# Designing a minibinder against a Planctomycetia nucleoside phosphorylase domain-containing protein

The target was a nucleoside phosphorylase domain-containing protein from Planctomycetia.

Target sequence: MSAPREGGVAVLFALEREAAPFRRAVRGQKHVAVCVSGMGRARARRAAEQILRDPVPRLVIAAGFCGALVPALRVGDVVTSPRIITVDHLVTDPAEKRRLGETHDAVDMESSAIAEVCAGRGVAFRAVRAVSDTVDTALSPELARLLSGGNVSPLKACYALCFKPSLLGEFLRLARGTKLAARALAVALEGIVSTSATAAPATASPG

Starting binder sequence: MSEFERFLKAFKKAFLIIAKIMKEWYGDIDDEVLDEYLENFLKKLADNPSESPEELFASLDEFDEFLEEYLKKKDEQ

Predicted structure:
């Protein structure tokens, strides 16, 4: 669903759980369009291409979660481009996090694809991501597998818990982290869209 | 209690935990929808006892798509 008037703001999320708090907060606001694309560059690119057809938004925001790559970032911190690097896989390995942390503060799976589409069309772009896991968070192979499709299947998660009850702690930690991240994200995005009636600055969340 | 009955009991307990997480993410979800979602899966499991876990998970996508569609419509209202 896109805004009915030209010059609105389009906010693209990969996953419904990333979008839900913000979508509820902006319900009824005609200048804000919320889109959920699915995980990964290909799906994000397709969604960006669709949102740019008509009417063309004044600003496109790639929104959602990110993983921290540096110790200073905590769950719930909001990070913006260019501090974010986009990769094609979930980064679960601490060694890979340290390597990526040499050049960027946070990692996601969609932002660069959306940025490329926007740049090709001359549309203003920002990435606004909330940290859902810290640089020290290790993700077990079982949980990584459940997350690899994007949305977590409730039935597959139940099955995993039945055969490996020790995953419960990881599930609860993930749930808490994503809840905090989604709340922080919604607050940051609300601030941006409420001040974006003309041209939005490319800045980090107020803080 | 059979191994299958023990599994079903554990699975239902795990579902309660997962349902609470979903409610925290998406807000209130109709308990009847969650019950129907679970019961449809449990029926499929009981009807197909020889399927491998991989085969069973391949068939879960249509159940998950149904729930995702319900949640999407709920948030739009």
């Amino acid at each position: 669903m896109s805004a009915p008037r030209e010059g609105g703001v389009a906010v693209l999320f990969a996953l419904e759980r990333e979008a839900a708090p913000f979508r509820r907060a902006v319900r009824g606001q005609k200048h804000v369009a919320v889109c959920v694309s699915g995980m990964g560059r290909a799906r994000a690119r397709r969604a960006a291409e669709q949102i740019l057809r008509d009417p063309v938004p004044r600003l496109v925001i790639a929104a959602g979660f990110c993983g921290a790559l540096v110790p200073a970032l905590r769950v719930g911190d909001v990070v913006t481009s260019p501090r974010i690097i986009t990769v094609d896989h979930l980064v679960t390995d601490p060694a890979e996090k340290r390597r990526l942390g040499e050049t960027h503060d946070a990692v996601d799976m969609e932002s660069s694809a959306i940025a490329e589409v926007c740049a090709g069309r001359g549309v203003a772009f920002r990435a606004v991501r909330a940290v859902s896991d810290t640089v020290d968070t290790a993700l077990s192979p079982e949980l990584a597998r459940l997350l690899s499709g994007g949305n977590v299947s409730p039935l597959k998660a139940c099955y995993a818990l039945c055969f490996k009850p020790s995953l419960l702690g990881e599930f609860l930690r993930l749930a808490r982290g994503t809840k905090l991240a989604a709340r922080a994200l919604a607050v940051a995005l609300e601030g941006i869209v409420s001040t974006s009636a003309t041209a939005a600055p490319a800045t980090a969340s107020p803080g | 209690m059979s191994e299958f009955e023990r599994f079903l009991k554990a699975f239902k307990k795990a579902f309660l935990i997962i349902a609470k997480i979903m409610k925290e993410w998406y807000g209130d979800i109709d308990d009847e929808v969650l019950d129907e979602y679970l019961e449809n899966f449990l029926k499929k499991l009981a009807d197909n006892p020889s399927e491998s876990p991989e085969e069973l998970f391949a068939s879960l996508d249509e159940f998950d798509e149904f729930l995702e569609e319900y949640l999407k419509k709920k948030d739009e209202q």

None of these binders was made or tested, and every structure and binding effect described here is a prediction.

## Around target S153 and the binder's first loop

The predicted effect of D64->S on binding, judged against the starting design, was a large reduction. D64, in the binder's third helix, had lain against target S153 and hydrogen-bonded to it, whereas the serine design could not be placed reliably on the target. Serine can also hydrogen-bond, but it may have lacked the reach or the charge needed here.

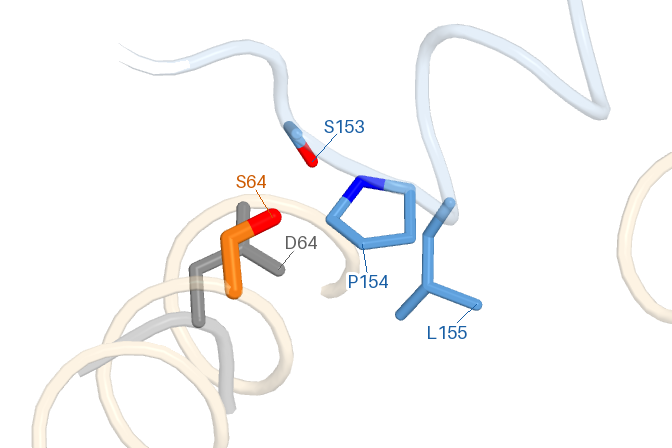
D64->S near target S153, P154 and L155, overlaid on the earlier pose, with the old side chain gray, the new one orange and target residues blue. Here and below, any dashes link polar atoms that lie close in one sampled model; the discussion ignores those that don't recur across predictions.

According to the prediction, I29->D made the binder much worse at holding the target. I29 sat in the loop after the first helix with no consistent target contact, so contacts did not explain why the binding mode became uncertain. Putting a charge in place of a hydrophobic side chain may have disturbed the binder's own fold.

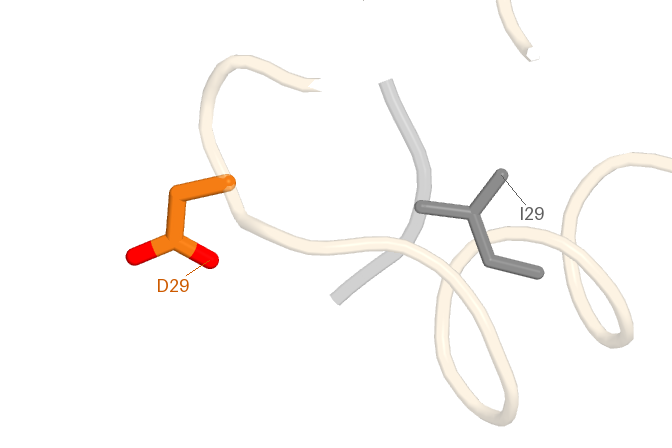
I29->D overlaid on the earlier pose, with no target residue near enough to be drawn.

Introducing D64->E was expected to make binding far weaker. Glutamate kept the charge and added only a methylene, yet no dependable complex emerged. Taken with the serine result, this suggested that the hydrogen bond to target S153 needed a carboxylate at just the distance aspartate provides.

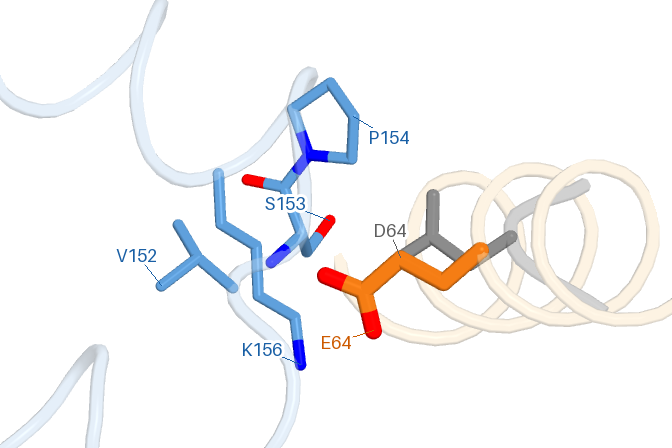
D64->E overlaid on the earlier pose, beside target V152, S153, P154 and K156.

## Along the target helix from L155 to C162

After F11->I, the binder showed a large loss in predicted affinity. F11, in the first helix, had covered target L155, C158, Y159 and C162, a largely hydrophobic patch on one helical face. With isoleucine the model found no convincing arrangement, probably because a smaller, branched side chain could not stand in for the flat ring.

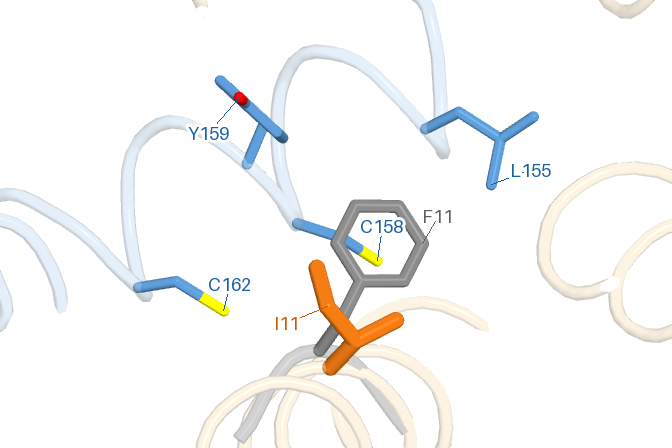
F11->I with target L155, C158, Y159 and C162.

The P53->V + L60->F design lost affinity in the prediction. Both positions lay in the third helix, and valine at 53 only grazed target Y159, as proline had. F60 kept the leucine's contacts with target L155 and K156 and also reached Y159, so wider contact did not mean a better design. The loss could not be assigned to either replacement alone, and the starting sequence remained the working design.

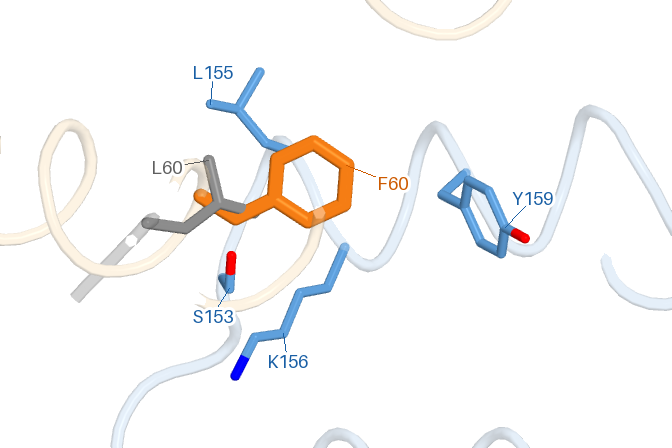
L60->F with target S153, L155, K156 and Y159.

## The target's E16 edge and the surface around L155

The computed effect of D75->A on binding was an improvement. D75, near the end of the third helix, had held its negative charge close to target E16, while alanine rested against that glutamate, which presumably relieved a repulsion. Elsewhere, binder Y37 gained a hydrogen bond to the backbone of target L155, and binder F15 lost contact with that leucine. This became the working design.

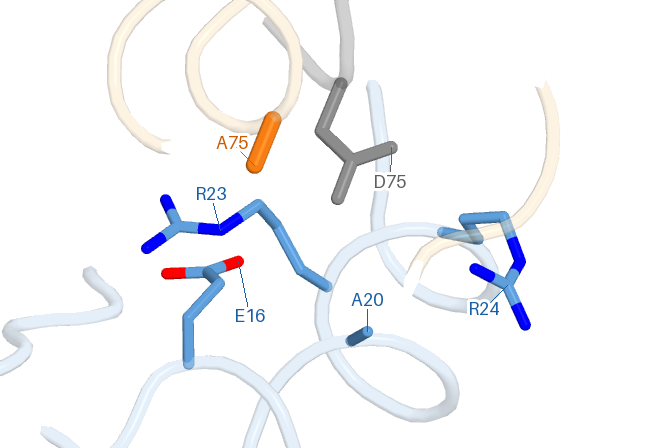
D75->A with target E16, A20, R23 and R24.

In the model, L60->Y left the binder worse at holding the target. The leucine had touched target L155 and K156, but the tyrosine found no lasting partner. The interface also shifted: target A175 met binder W25 instead of I21, binder F57 reached target L155, binder Y26 left target R17, and the hydrogen bond from binder Y37 disappeared. As with the earlier phenylalanine, a ring may have been too bulky for position 60.

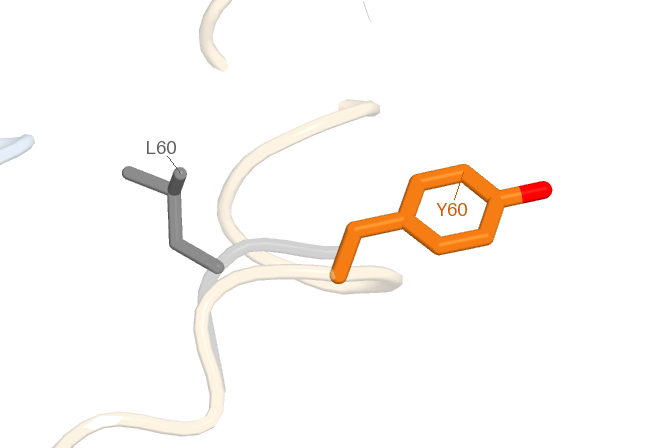
L60->Y with the earlier binder overlaid on the new pose and no target residue near enough to be drawn.

Adding Y37->F + A75->D to the working design was predicted to weaken binding greatly. Y37, in the second helix, had lain against target P154 and L155 and hydrogen-bonded to the L155 backbone, while A75 had adjoined target E16. The pair removed the tyrosine's hydroxyl and restored the acid, and the binder no longer had a well-defined position. Either could have contributed, and this design did not separate them.

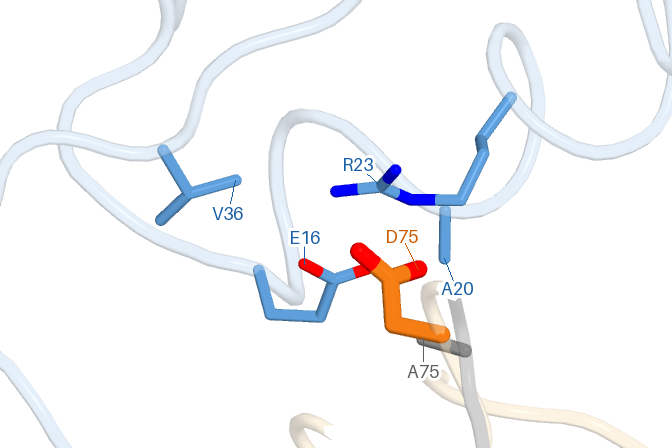
A75->D overlaid on the earlier pose, with target E16, A20, R23 and V36.

After F11->Y, the computed affinity fell far below that of the working design. Only a hydroxyl had been added to the ring that covered target L155, C158, Y159 and C162, but the complex could no longer be modelled with confidence. Since isoleucine had also fared badly, the site seemed to need both the shape of phenylalanine and its nonpolar tip.

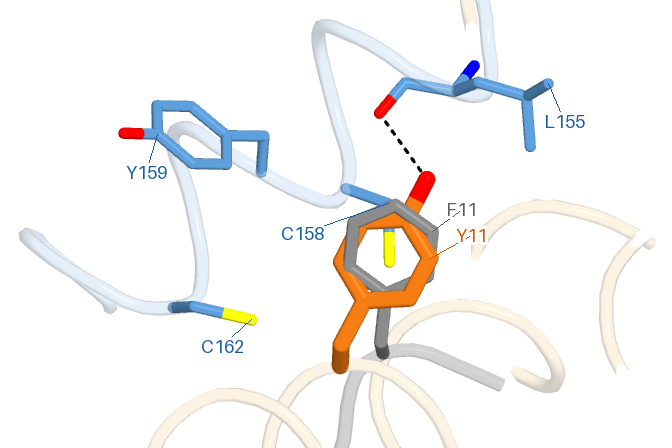
F11->Y with target L155, C158, Y159 and C162.

The Y37->F design, with A75 left in place, suffered a large loss of predicted affinity. F37 still touched target L155, but the backbone hydrogen bond and the contact with P154 were gone. A regained contact between binder F15 and target L155, and a salt bridge between binder E24 and target K179, did not compensate. The hydroxyl therefore appeared to be an important anchor, and its removal could by itself account for the earlier result with A75->D.

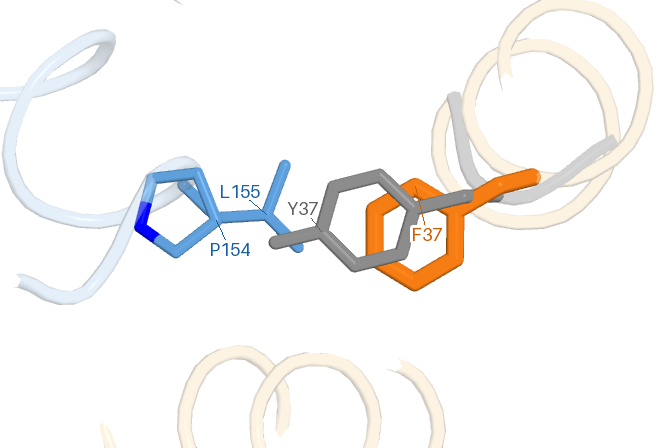
Y37->F with target P154 and L155.

## From target C162 back to P154

The modelled effect of A10->S + A14->Y on binding, judged against the working design, was an improvement. In the first helix, serine at 10 brushed target C162 just as alanine had. Y14 kept the alanine's contacts with target C158 and L161 and extended to C162, while binder E24 lost contact with target K179. Fuller coverage of this hydrophobic surface by the ring was a plausible cause, although neither replacement was tried alone. Both were carried forward.

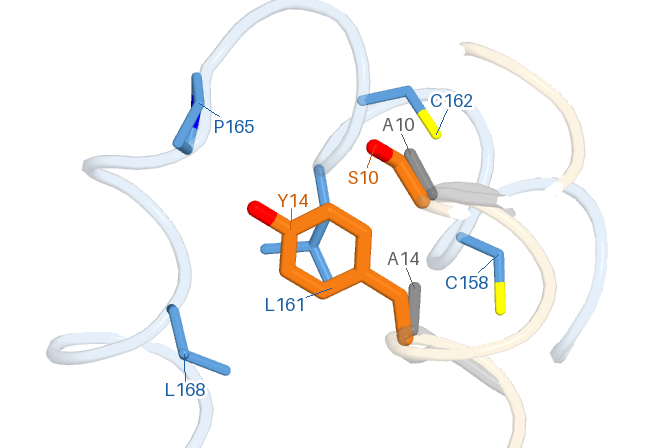
A10->S + A14->Y with target C158, L161, C162, P165 and L168.

The prediction had I18->T + L67->I making the binder much worse at holding the target. I18, in the first helix, had nestled among target P154, A157, C158 and F171, and L67 had met P154 from the third helix. No trustworthy placement remained. Threonine brought polarity into a hydrophobic site, and isoleucine put a branch next to the helix backbone, so either might have spoiled the fit around the target's proline.

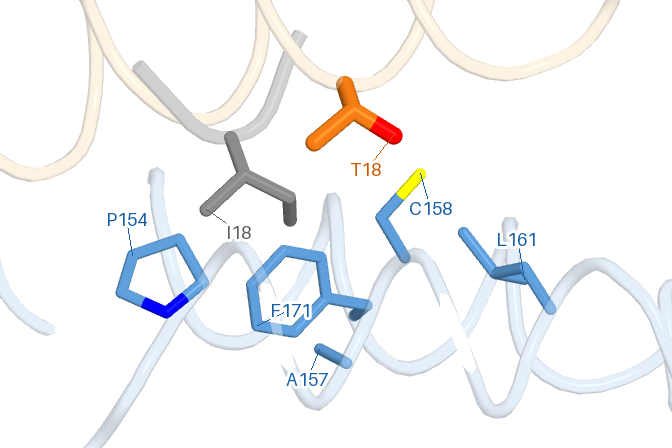
I18->T with target P154, A157, C158, L161 and F171.

Adding L60->A to the binder was expected to make binding tighter. Alanine touched target L155 and K156, just as leucine had, so the contacts alone did not explain the gain. Both designs with a ring here had done worse, which suggested that a small side chain let the third helix settle more comfortably against the target. A60 joined the working design.

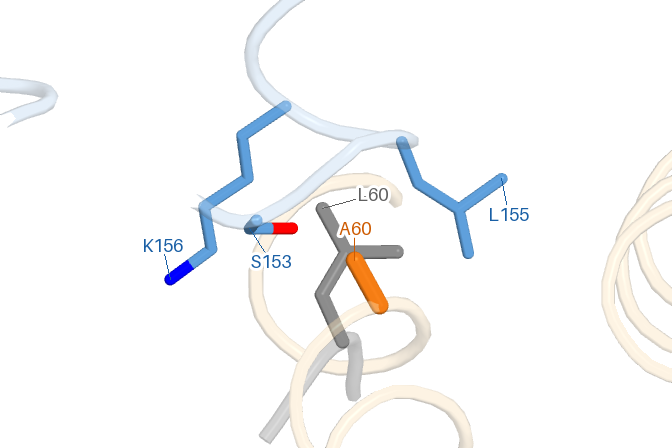
L60->A with target S153, L155 and K156.

## The rim of the interface

After E68->A, the binder showed a loss in predicted affinity relative to the working design. E68, in the third helix, had made only glancing contact with target N151, and alanine made no persistent contact at all. So marginal an interaction hardly explained the result, and the glutamate may have mattered through longer-range electrostatics or within the binder itself.

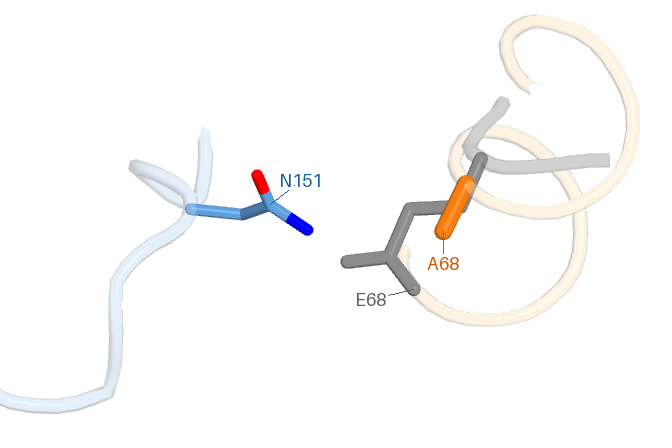
E68->A with target N151.

The Y26->W design lost a great deal of affinity in the model. At the end of the first helix, Y26 had lain against target E16 and R17, whereas tryptophan only skimmed E16. The hydrogen bond from binder Y37 to the target L155 backbone was lost too. The larger indole probably could not occupy the tyrosine's place, and the misfit may have spread across the interface.

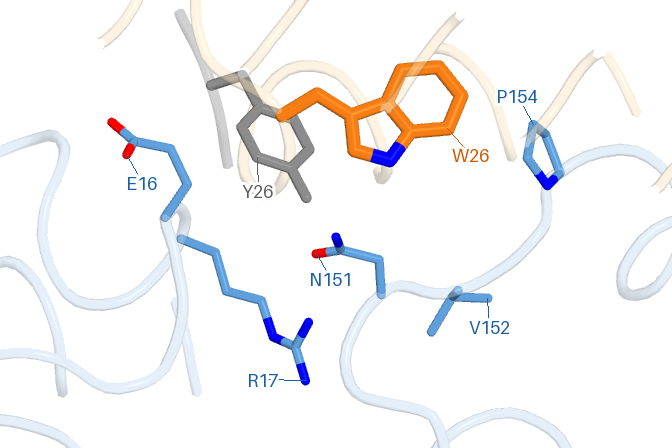
Y26->W with target E16, R17, N151, V152 and P154.

The predicted effect of L16->V + F57->D on binding was roughly neutral. Neither leucine nor valine at binder position 16, in the first helix, had a regular target partner. In the third helix, F57 had touched target K156 and Y159, while aspartate kept only K156, and binder I18 lost contact with target A157. An acid near the lysine may have offset the loss of the ring, though no salt bridge was seen. The pair was not retained.

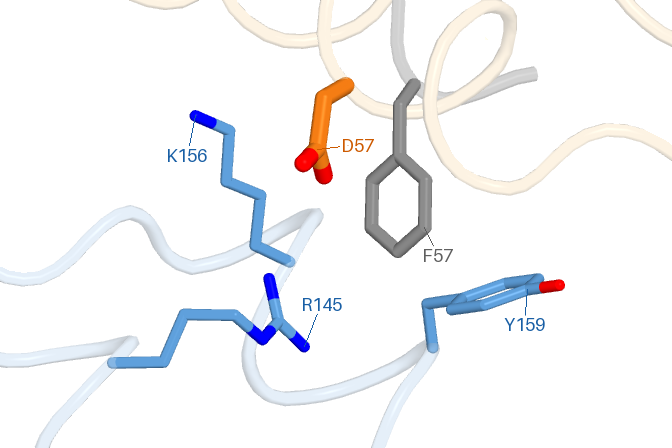
F57->D with target R145, K156 and Y159.

## What the target wants from a binder

The best design overall carried A10->S + A14->Y + L60->A + D75->A. It was predicted to bind far better than the starting design, and its interface was modelled with confidence.

Final binder sequence: MSEFERFLKSFKKYFLIIAKIMKEWYGDIDDEVLDEYLENFLKKLADNPSESPEELFASADEFDEFLEEYLKKKAEQ

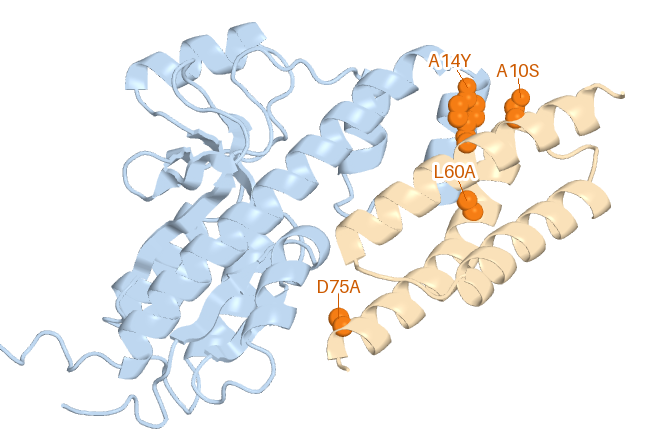
The final complex, with the target pale blue, the binder pale orange and the side chains that differ from the start as orange spheres.

The predictions favored hydrophobic coverage of the target surface from P154 to F163, supplied largely by binder F7, F11, Y14 and I18, with L67 beside target P154. Position 11 preferred phenylalanine to either isoleucine or tyrosine. Position 14 had room for a tyrosine, introduced together with S10, and I18 and L67 were best retained, although they were only changed as a pair.

Around that core, the models favored precise polar contacts: aspartate at binder position 64 for target S153, and tyrosine at 37 for the target L155 backbone. Binder D61 also formed a salt bridge with target K156, but was never varied. Position 26 preferred tyrosine to tryptophan against target E16 and R17, and alanine did best at 60 and 75. The ring at 57 appeared dispensable, at least alongside L16->V.

The predictions argued against an acid facing target E16 from position 75, a bulky ring at 60, and even conservative replacements at 11, 37 and 64. They also favored keeping binder I29 and E68, which mattered despite having little or no contact with the target.